A binder for this site on Cse60, a sporulation protein from the Bacillus cereus group, faces a mixed surface. Aliphatic and aromatic side chains from helices, strands and loops lie beside charged and polar ones, so covering the former risks cutting the latter off from water. The binder here is a nanobody, numbered sequentially along its chain, as is the target. All structures and outcomes are computed rather than measured, so every effect on binding is a prediction.

Target sequence: MLPLQVKLINSEFLDRGIEFEDAINVFCKTIEANGYEVTDIKYQMTYTPAEPSVSCSSEQVHTALIMYK

Starting nanobody: QVQLQESGGGLVQAGGSLRLSCTVSGRIGIDTQMGWFRQAAGKGREFVAAMAAFIREAYHTDSVKGRFTISKDSAKNTMYLQMNSLKPEDTAVYYCAHGEYNIHMDDPDVYDNWGQGTQVTVSS

Co-folded model of the target and the binder:
């Protein structure tokens, strides 16, 4: 029995041209191929406001916490 | 079919720096990874660092953390290993490798394609 493990995928670290959903799917496919099961995916979006134009050009940061065992 | 070519090796004094390059010919899939391994005389291949194609997270072996940095330039299909604060024990042939993304990125057996190697020699 494997312990619960987590993977954090943050859109700031994705290579150019990689969709956030595709990164999640690549990771999930990989761990399933290695005998793990995805038990939950938690999602959060935050903003990275730029001074002084906080609301005009905010950068969306997407984070997924993938739980698996 | 992926083909790999390393460059940037050489002789350097302890404390010095080198940057290795690995140029990739062929298409790199989103579900692949690249790694650096090294082989000192009379020893097996040792994991140095790796990075998946889909994300810029770097994984480094403990003995090189803080000194070596893996990076990539996707526009040039080139992976780099910046080696700072070099020590005589870093002397080895350095190989770049390519394979399917795997949770065990440090296992040489999960890599399908290897470069020819570039010699790095660190003098005391």
């Amino acid at each position: 029995m494997l312990p619960l493990q987590v993977k954090l995928i943050n859109s700031e670290f994705l290579d150019r041209g990689i969709e956030f959903e595709d990164a999640i799917n690549v990771f999930c496919k990989t761990i399933e191929a290695n005998g793990y099961e995805v038990t939950d995916i938690k999602y959060q979006m935050t903003y990275t406001p730029a001074e002084p134009s906080v609301s005009c050009s905010s950068e969306q940061v997407h984070t997924a916490l993938i739980m698996y065992k | 079919q992926v083909q790999l070519q390393e460059s940037g090796g050489g002789l350097v004094q302890a404390g010095g720096s080198l940057r290795l390059s690995c140029t990739v010919s062929g298409r790199i899939g989103i579900d692949t990874q690249m790694g650096w391994f090294r082989q000192a005389a009379g020893k097996g291949r040792e994991f140095v660092a790796a990075m998946a194609a889909f994300i810029r997270e770097a994984y480094h072996t403990d003995s090189v953390k803080g000194r070596f940095t893996i990076s990539k330039d996707s526009a040039k299909n080139t992976m780099y290993l910046q080696m700072n604060s070099l020590k005589p024990e870093d002397t080895a042939v350095y190989y770049c490798a390519h394979g399917e993304y795997n949770i065990h990125m440090d296992d040489p057996d999960v890599y399908d394609n290897w470069g020819q190697g570039t010699q790095v020699t660190v003098s005391s």

At the start, CDR1 lies against the target's I18, V26 and K29. CDR2 meets K7, the stretch from E12 to D15, and helix residues A23 and V26, while CDR3 covers F27, T30, N34, Y36 and Y68. The nanobody's framework residues K72 and S74 also engage the target's D15. Each step applies script-chosen replacements to the running best, initially this design.

## Step 1: E57F and N102K

When E57F in CDR2 and N102K in CDR3 are introduced, the predicted complex is far weaker. Beforehand, E57 forms a salt bridge with the target's K7, and N102 grazes its T30 and N34. The variant cannot be placed reliably, so its contacts are unknown. Removing an acid, adding a ring or adding a positive charge could each be responsible. Neither replacement is kept.

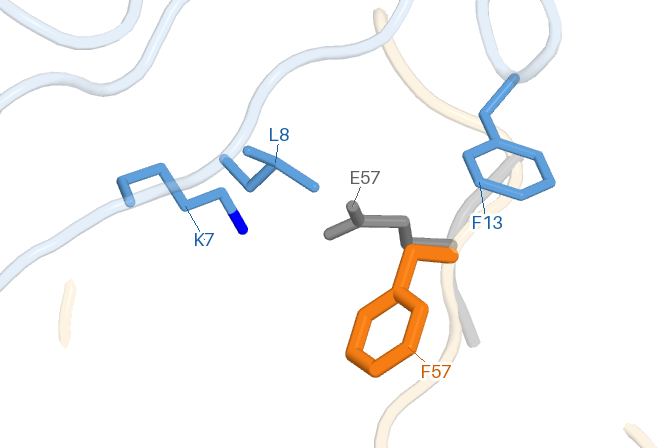
E57F near the target's K7, L8 and F13, with the old side chain gray, the new one orange and target residues blue. Here and below, any dashes link polar atoms that lie close in one sampled model; the text counts only contacts that most of the models share.

## Step 2: I55E and Y101L

Carrying I55E in CDR2 and Y101L in CDR3, the nanobody is predicted to be a stronger binder than the running best. I55 rests on the target's F13 and L14; glutamate keeps L14 and adds a salt bridge to K7 on a target strand. At 101, leucine retains tyrosine's contact with the target's T30 but gives up F27. Elsewhere, binder F54 gains target L14, and binder I103 gains a backbone hydrogen bond with target N34. The new charge pair plausibly helps, though this step cannot divide the credit. Both replacements carry forward.

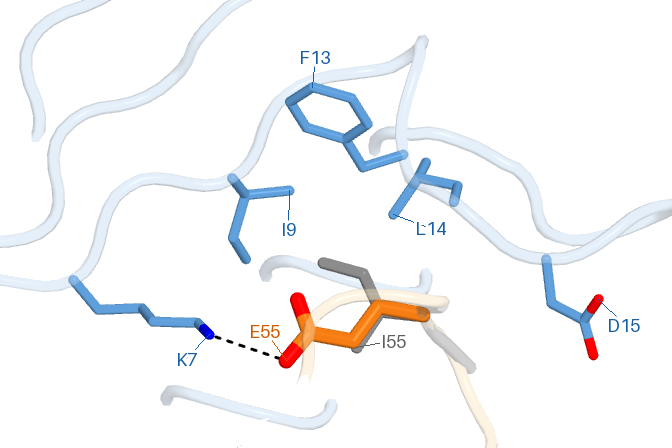
I55E among the target's K7, I9, F13, L14 and D15.

## Step 3: V110T

On the matter of V110T, predicted binding is essentially unaffected. Neither side chain at this CDR3 position makes lasting contact with the target. Two hydrogen bonds disappear elsewhere, one from binder Y59 to target K7 and the backbone bond between binder I103 and target N34, which suggests that neither is decisive. V110 stays.

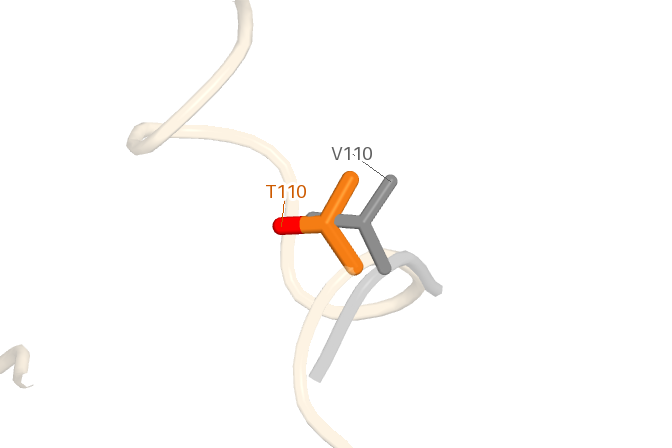
V110T, with no target residue near enough to draw.

## Step 4: F54Y

Relative to the running best, F54Y in CDR2 seems to disfavor formation of the modeled complex. F54 nestles against the target's L14, A23 and V26, and its backbone hydrogen-bonds to that of D15. Tyrosine preserves most of this but exchanges L14 for I18. Its hydroxyl probably fits poorly among these nonpolar side chains, which cannot replace the water it would shed. F54 stays.

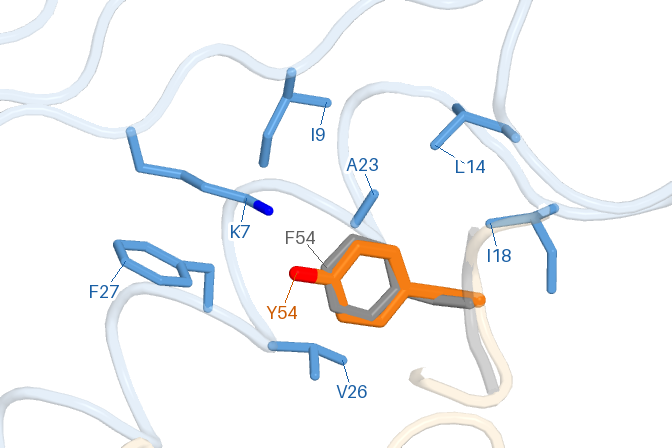
F54Y with target residues including L14, I18, A23, V26 and F27.

## Step 5: F54K

With F54K in place, the binder is predicted to underperform the running best by a wide margin. No dependable binding geometry emerges. The likely difficulty is that a flexible, charged side chain replaces the ring covering the target's L14, A23 and V26, and burying a charge there would be costly. The replacement is dropped.

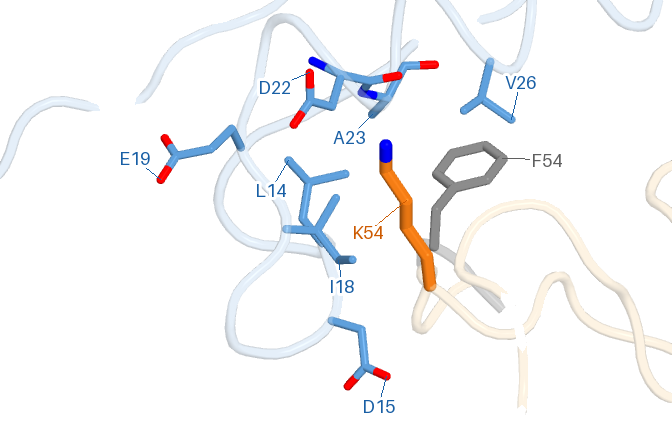
F54K laid onto the earlier design's pose, near the target's L14, D15, I18, A23 and V26.

## Step 6: I30F and N102S

Computed binding after I30F in CDR1 and N102S in CDR3 is far worse than that of the running best. Phenylalanine touches the target's I18, D22 and V26, as isoleucine does, and serine, like asparagine, only skims T30 and N34. Binder D31 gains target V26, while binder I103 loses target Y68 and its backbone bond with N34. These shifts do not clearly explain so large a drop or single out either replacement. Both are discarded.

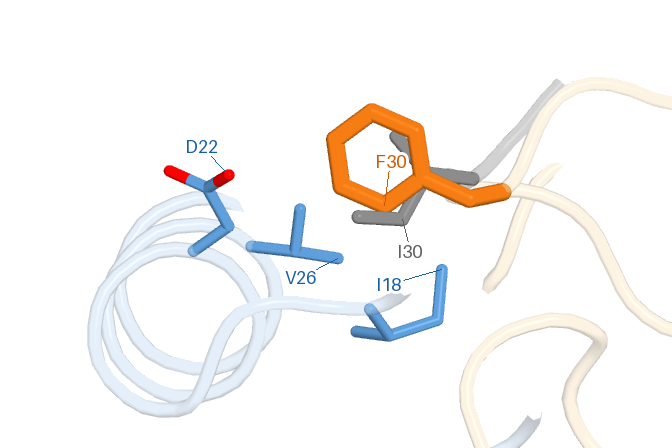
I30F beside the target's I18, D22 and V26.

## Step 7: E55N

When E55N is introduced, the modeled complex is weaker. Asparagine still leans on the target's L14 but, being neutral, cannot form the salt bridge with K7. Binder F54 picks up target I9, and binder I103 loses its backbone bond with target N34. The result suggests that polarity alone is insufficient at 55, where glutamate supplies both charge and length. E55 stays.

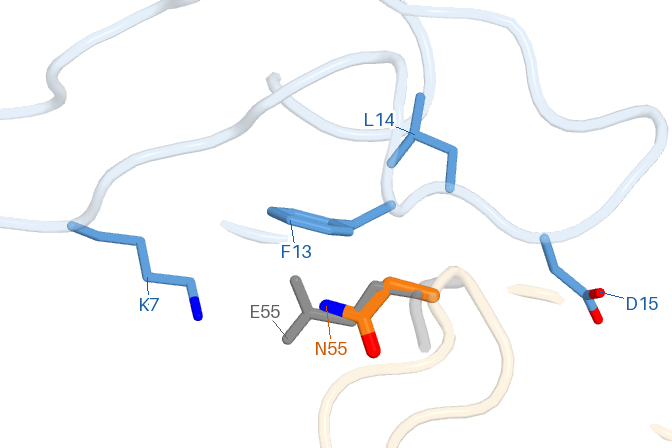
E55N with the target's K7, F13, L14 and D15.

## Step 8: I30Y

Carrying I30Y, the nanobody is expected to bind more weakly than the running best. Tyrosine keeps the target's I18 and V26 but loses D22. In CDR3, a hydrogen bond from N102 to the target's N34 appears as the one involving binder I103 disappears. A large, flat ring may suit the surface under position 30 less well than a compact aliphatic group. I30 is retained.

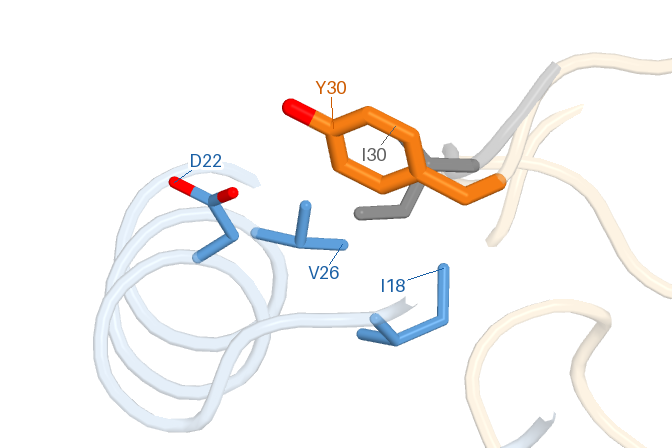
I30Y next to the target's I18, D22 and V26.

## Step 9: E55I and I103V

With E55I and I103V together, predicted binding suffers. Restoring isoleucine at 55 trades the salt bridge with the target's K7 for contact with F13, and binder F54 loses target L14. In CDR3, I103 reaches the target's N34, Y36 and Y68, whereas the shorter valine touches I31 and N34, without either tyrosine or the backbone bond. Both the lost charge pair and the reduced reach could contribute. Neither replacement carries forward.

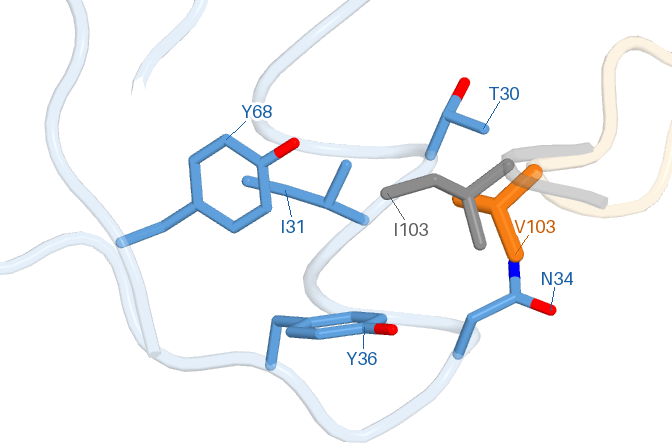
I103V among the target's T30, I31, N34, Y36 and Y68.

## Step 10: L101I and I103R

Relative to the running best, L101I with I103R is predicted to strongly disfavor complex formation. L101 normally sits on the target's T30, and I103 against its N34, Y36 and Y68, but the variant has no trustworthy placement. Arginine brings length and charge to a partly aromatic patch, and isoleucine alters the shape at 101; their effects cannot be separated here. Both are dropped.

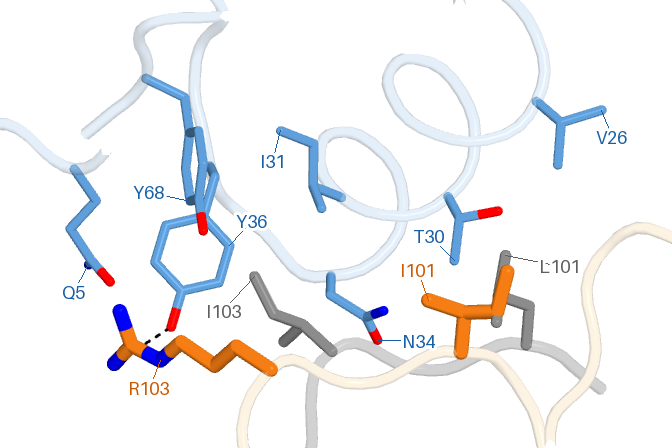
I103R and L101I with target residues including V26, T30, N34, Y36 and Y68.

## Step 11: I30S

With I30S in place, the modeled binder underperforms the running best. Where isoleucine lies across the target's I18, D22 and V26, serine only brushes I18 and V26. A small polar group probably leaves this surface uncovered. Together with the tyrosine result, this points to a medium-sized hydrophobic side chain at 30. I30 stays.

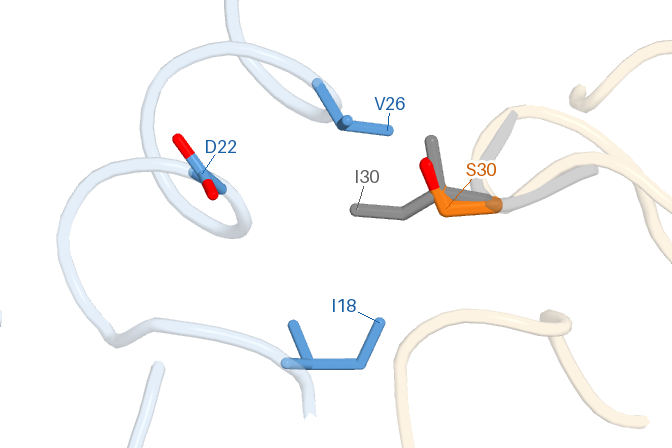
I30S alongside the target's I18, D22 and V26.

## Step 12: L101K

Predicted binding after L101K is far worse than that of the running best. Leucine rests on the target's T30, while the lysine variant's position is too uncertain for contacts to be assigned. One possibility is that a charged group is poorly accommodated against this part of the target helix. L101 is retained.

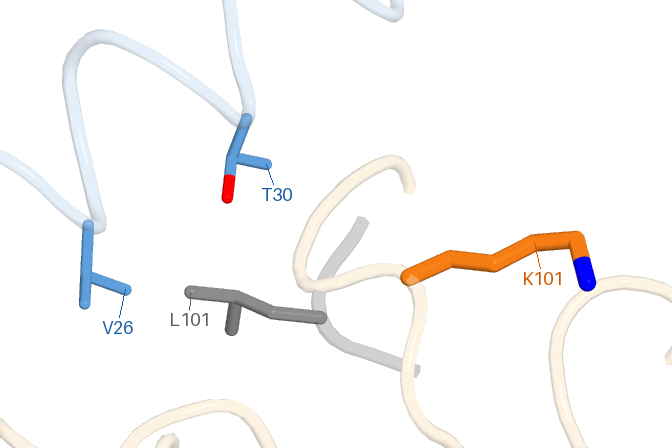
L101K laid onto the earlier design's pose, beside the target's V26 and T30.

## Step 13: E55D

When E55D is introduced, the computed complex is far weaker. Aspartate keeps the negative charge and the contact with the target's L14, yet the salt bridge to K7 is gone, as is binder I103's backbone bond with target N34. Being one methylene shorter, it probably cannot reach the lysine. The contacts do not explain why it fares worse than asparagine. E55 stays.

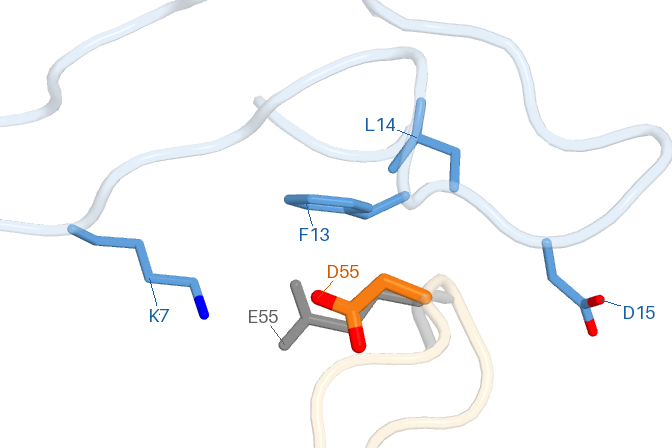
E55D near the target's K7, F13, L14 and D15.

## Step 14: L101I

Carrying L101I alone, the nanobody is predicted to be a far weaker binder than the running best. Both isomers touch the target's T30, and the only loss is the backbone bond between binder I103 and target N34, which also vanishes harmlessly in step 3. Isoleucine's branch beside the backbone might strain CDR3, but the contacts leave this unresolved. The drop in step 10 therefore need not come from arginine. L101 stays.

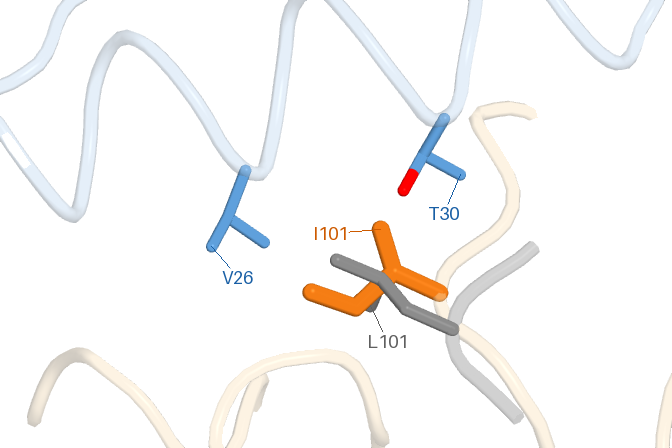
L101I with the target's V26 and T30.

## Step 15: A53W

On the matter of A53W in CDR2, modeled binding suffers greatly. Like alanine, tryptophan makes only glancing contact with the target's D15. Binder F54 adds target I18, and binder I103 loses its backbone bond with target N34. The contacts offer no clear cause, although the added bulk may disturb the loop that presents F54. A53 is kept.

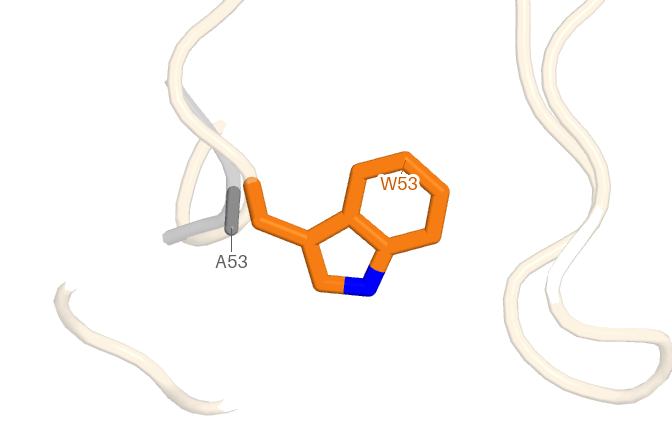
A53W, with no target residue close enough to show.

## Step 16: I103L

Relative to the running best, I103L seems to favor formation of the predicted complex. Leucine preserves the contacts with the target's N34, Y36 and Y68, including the backbone bond, and adds F27, T30 and I31 along the helix. Binder F54 also gains target F27. Since the isomers have the same size, the benefit probably comes from shape, with a branch farther from the backbone fitting the helix more closely. I103L joins the running best.

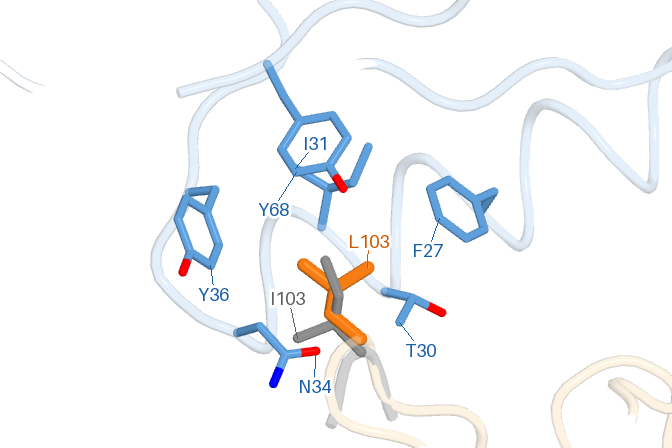
I103L among the target's F27, T30, I31, N34, Y36 and Y68.

## Step 17: E57I

With E57I in place, the binder is predicted to outperform the running best. By now binder E55 pairs with target K7, and E57 merely grazes target F13. Isoleucine settles against that ring, plausibly turning an underused charge into useful hydrophobic contact. Binder D31 gains target V26 and binder F54 gains target I9, while E55 loses target L14. E57I carries forward.

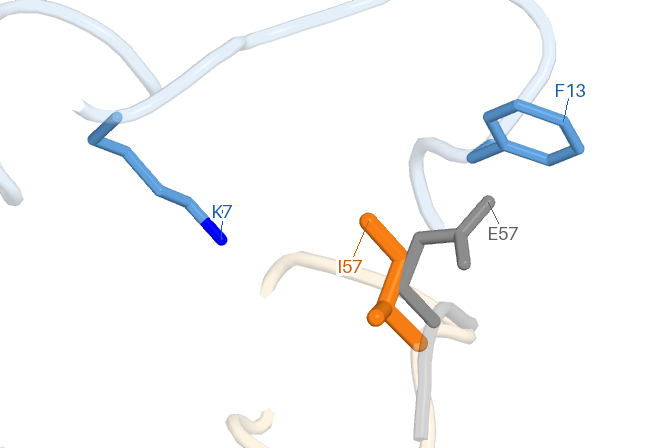
E57I beside the target's K7 and F13.

## Step 18: A53K and F54L

Computed binding after A53K and F54L is worse than that of the running best. Lysine, like alanine, scarcely meets the target's D15. Leucine keeps the backbone bond to D15 and contact with A23 and F27, but trades the target's I9 and L14 for I18 and V26. Other contacts rearrange: target F27 gains binder E55 and L101 but loses L103, binder R56 gains target L14, and binder I30 loses target D22. Leucine may fill the ring's space poorly, though K53 could also be responsible. Neither is kept.

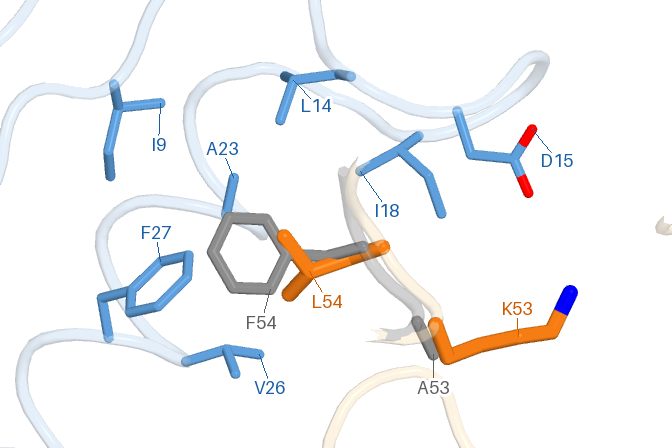
F54L and A53K with the target's I9, L14, D15, I18, A23, V26 and F27.

## What the predictions favor

The overall best design comes from step 17 and carries I55E, E57I, Y101L and I103L. It is predicted to bind far better than the starting nanobody, with a confidently modeled interface.

Final nanobody: QVQLQESGGGLVQAGGSLRLSCTVSGRIGIDTQMGWFRQAAGKGREFVAAMAAFERIAYHTDSVKGRFTISKDSAKNTMYLQMNSLKPEDTAVYYCAHGELNLHMDDPDVYDNWGQGTQVTVSS

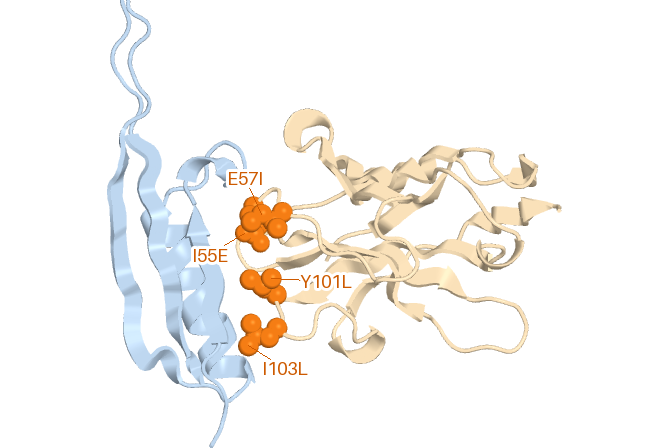
The whole final complex, with the target pale blue, the binder pale orange and side chains that differ from the start as orange spheres.

The predictions favor hydrophobic side chains of particular shapes. In CDR2, they prefer phenylalanine at 54 against the target's I9, L14, A23 and F27, and isoleucine at 57 against its F13. In CDR1, isoleucine at 30 suits the target's I18, D22 and V26. In CDR3, leucine beats isoleucine both at 101, on the target's T30, and at 103, along its surface from F27 to Y36.

Around this core, the models favor glutamate at 55, which has the charge and reach to pair with the target's K7. They also retain hydrogen bonds from binder F54 and R56 to the target backbone between E12 and D15, and framework contacts from K72 and S74 to the target's D15, although positions 56, 72 and 74 remain untested.

The predictions argue against lysine at binder positions 54 and 101, tyrosine at 30 and 54, serine at 30, shorter polar side chains at 55, and tryptophan at 53. Even a conservative replacement deserves its own check, since one methylene or a shifted branch can change predicted binding greatly.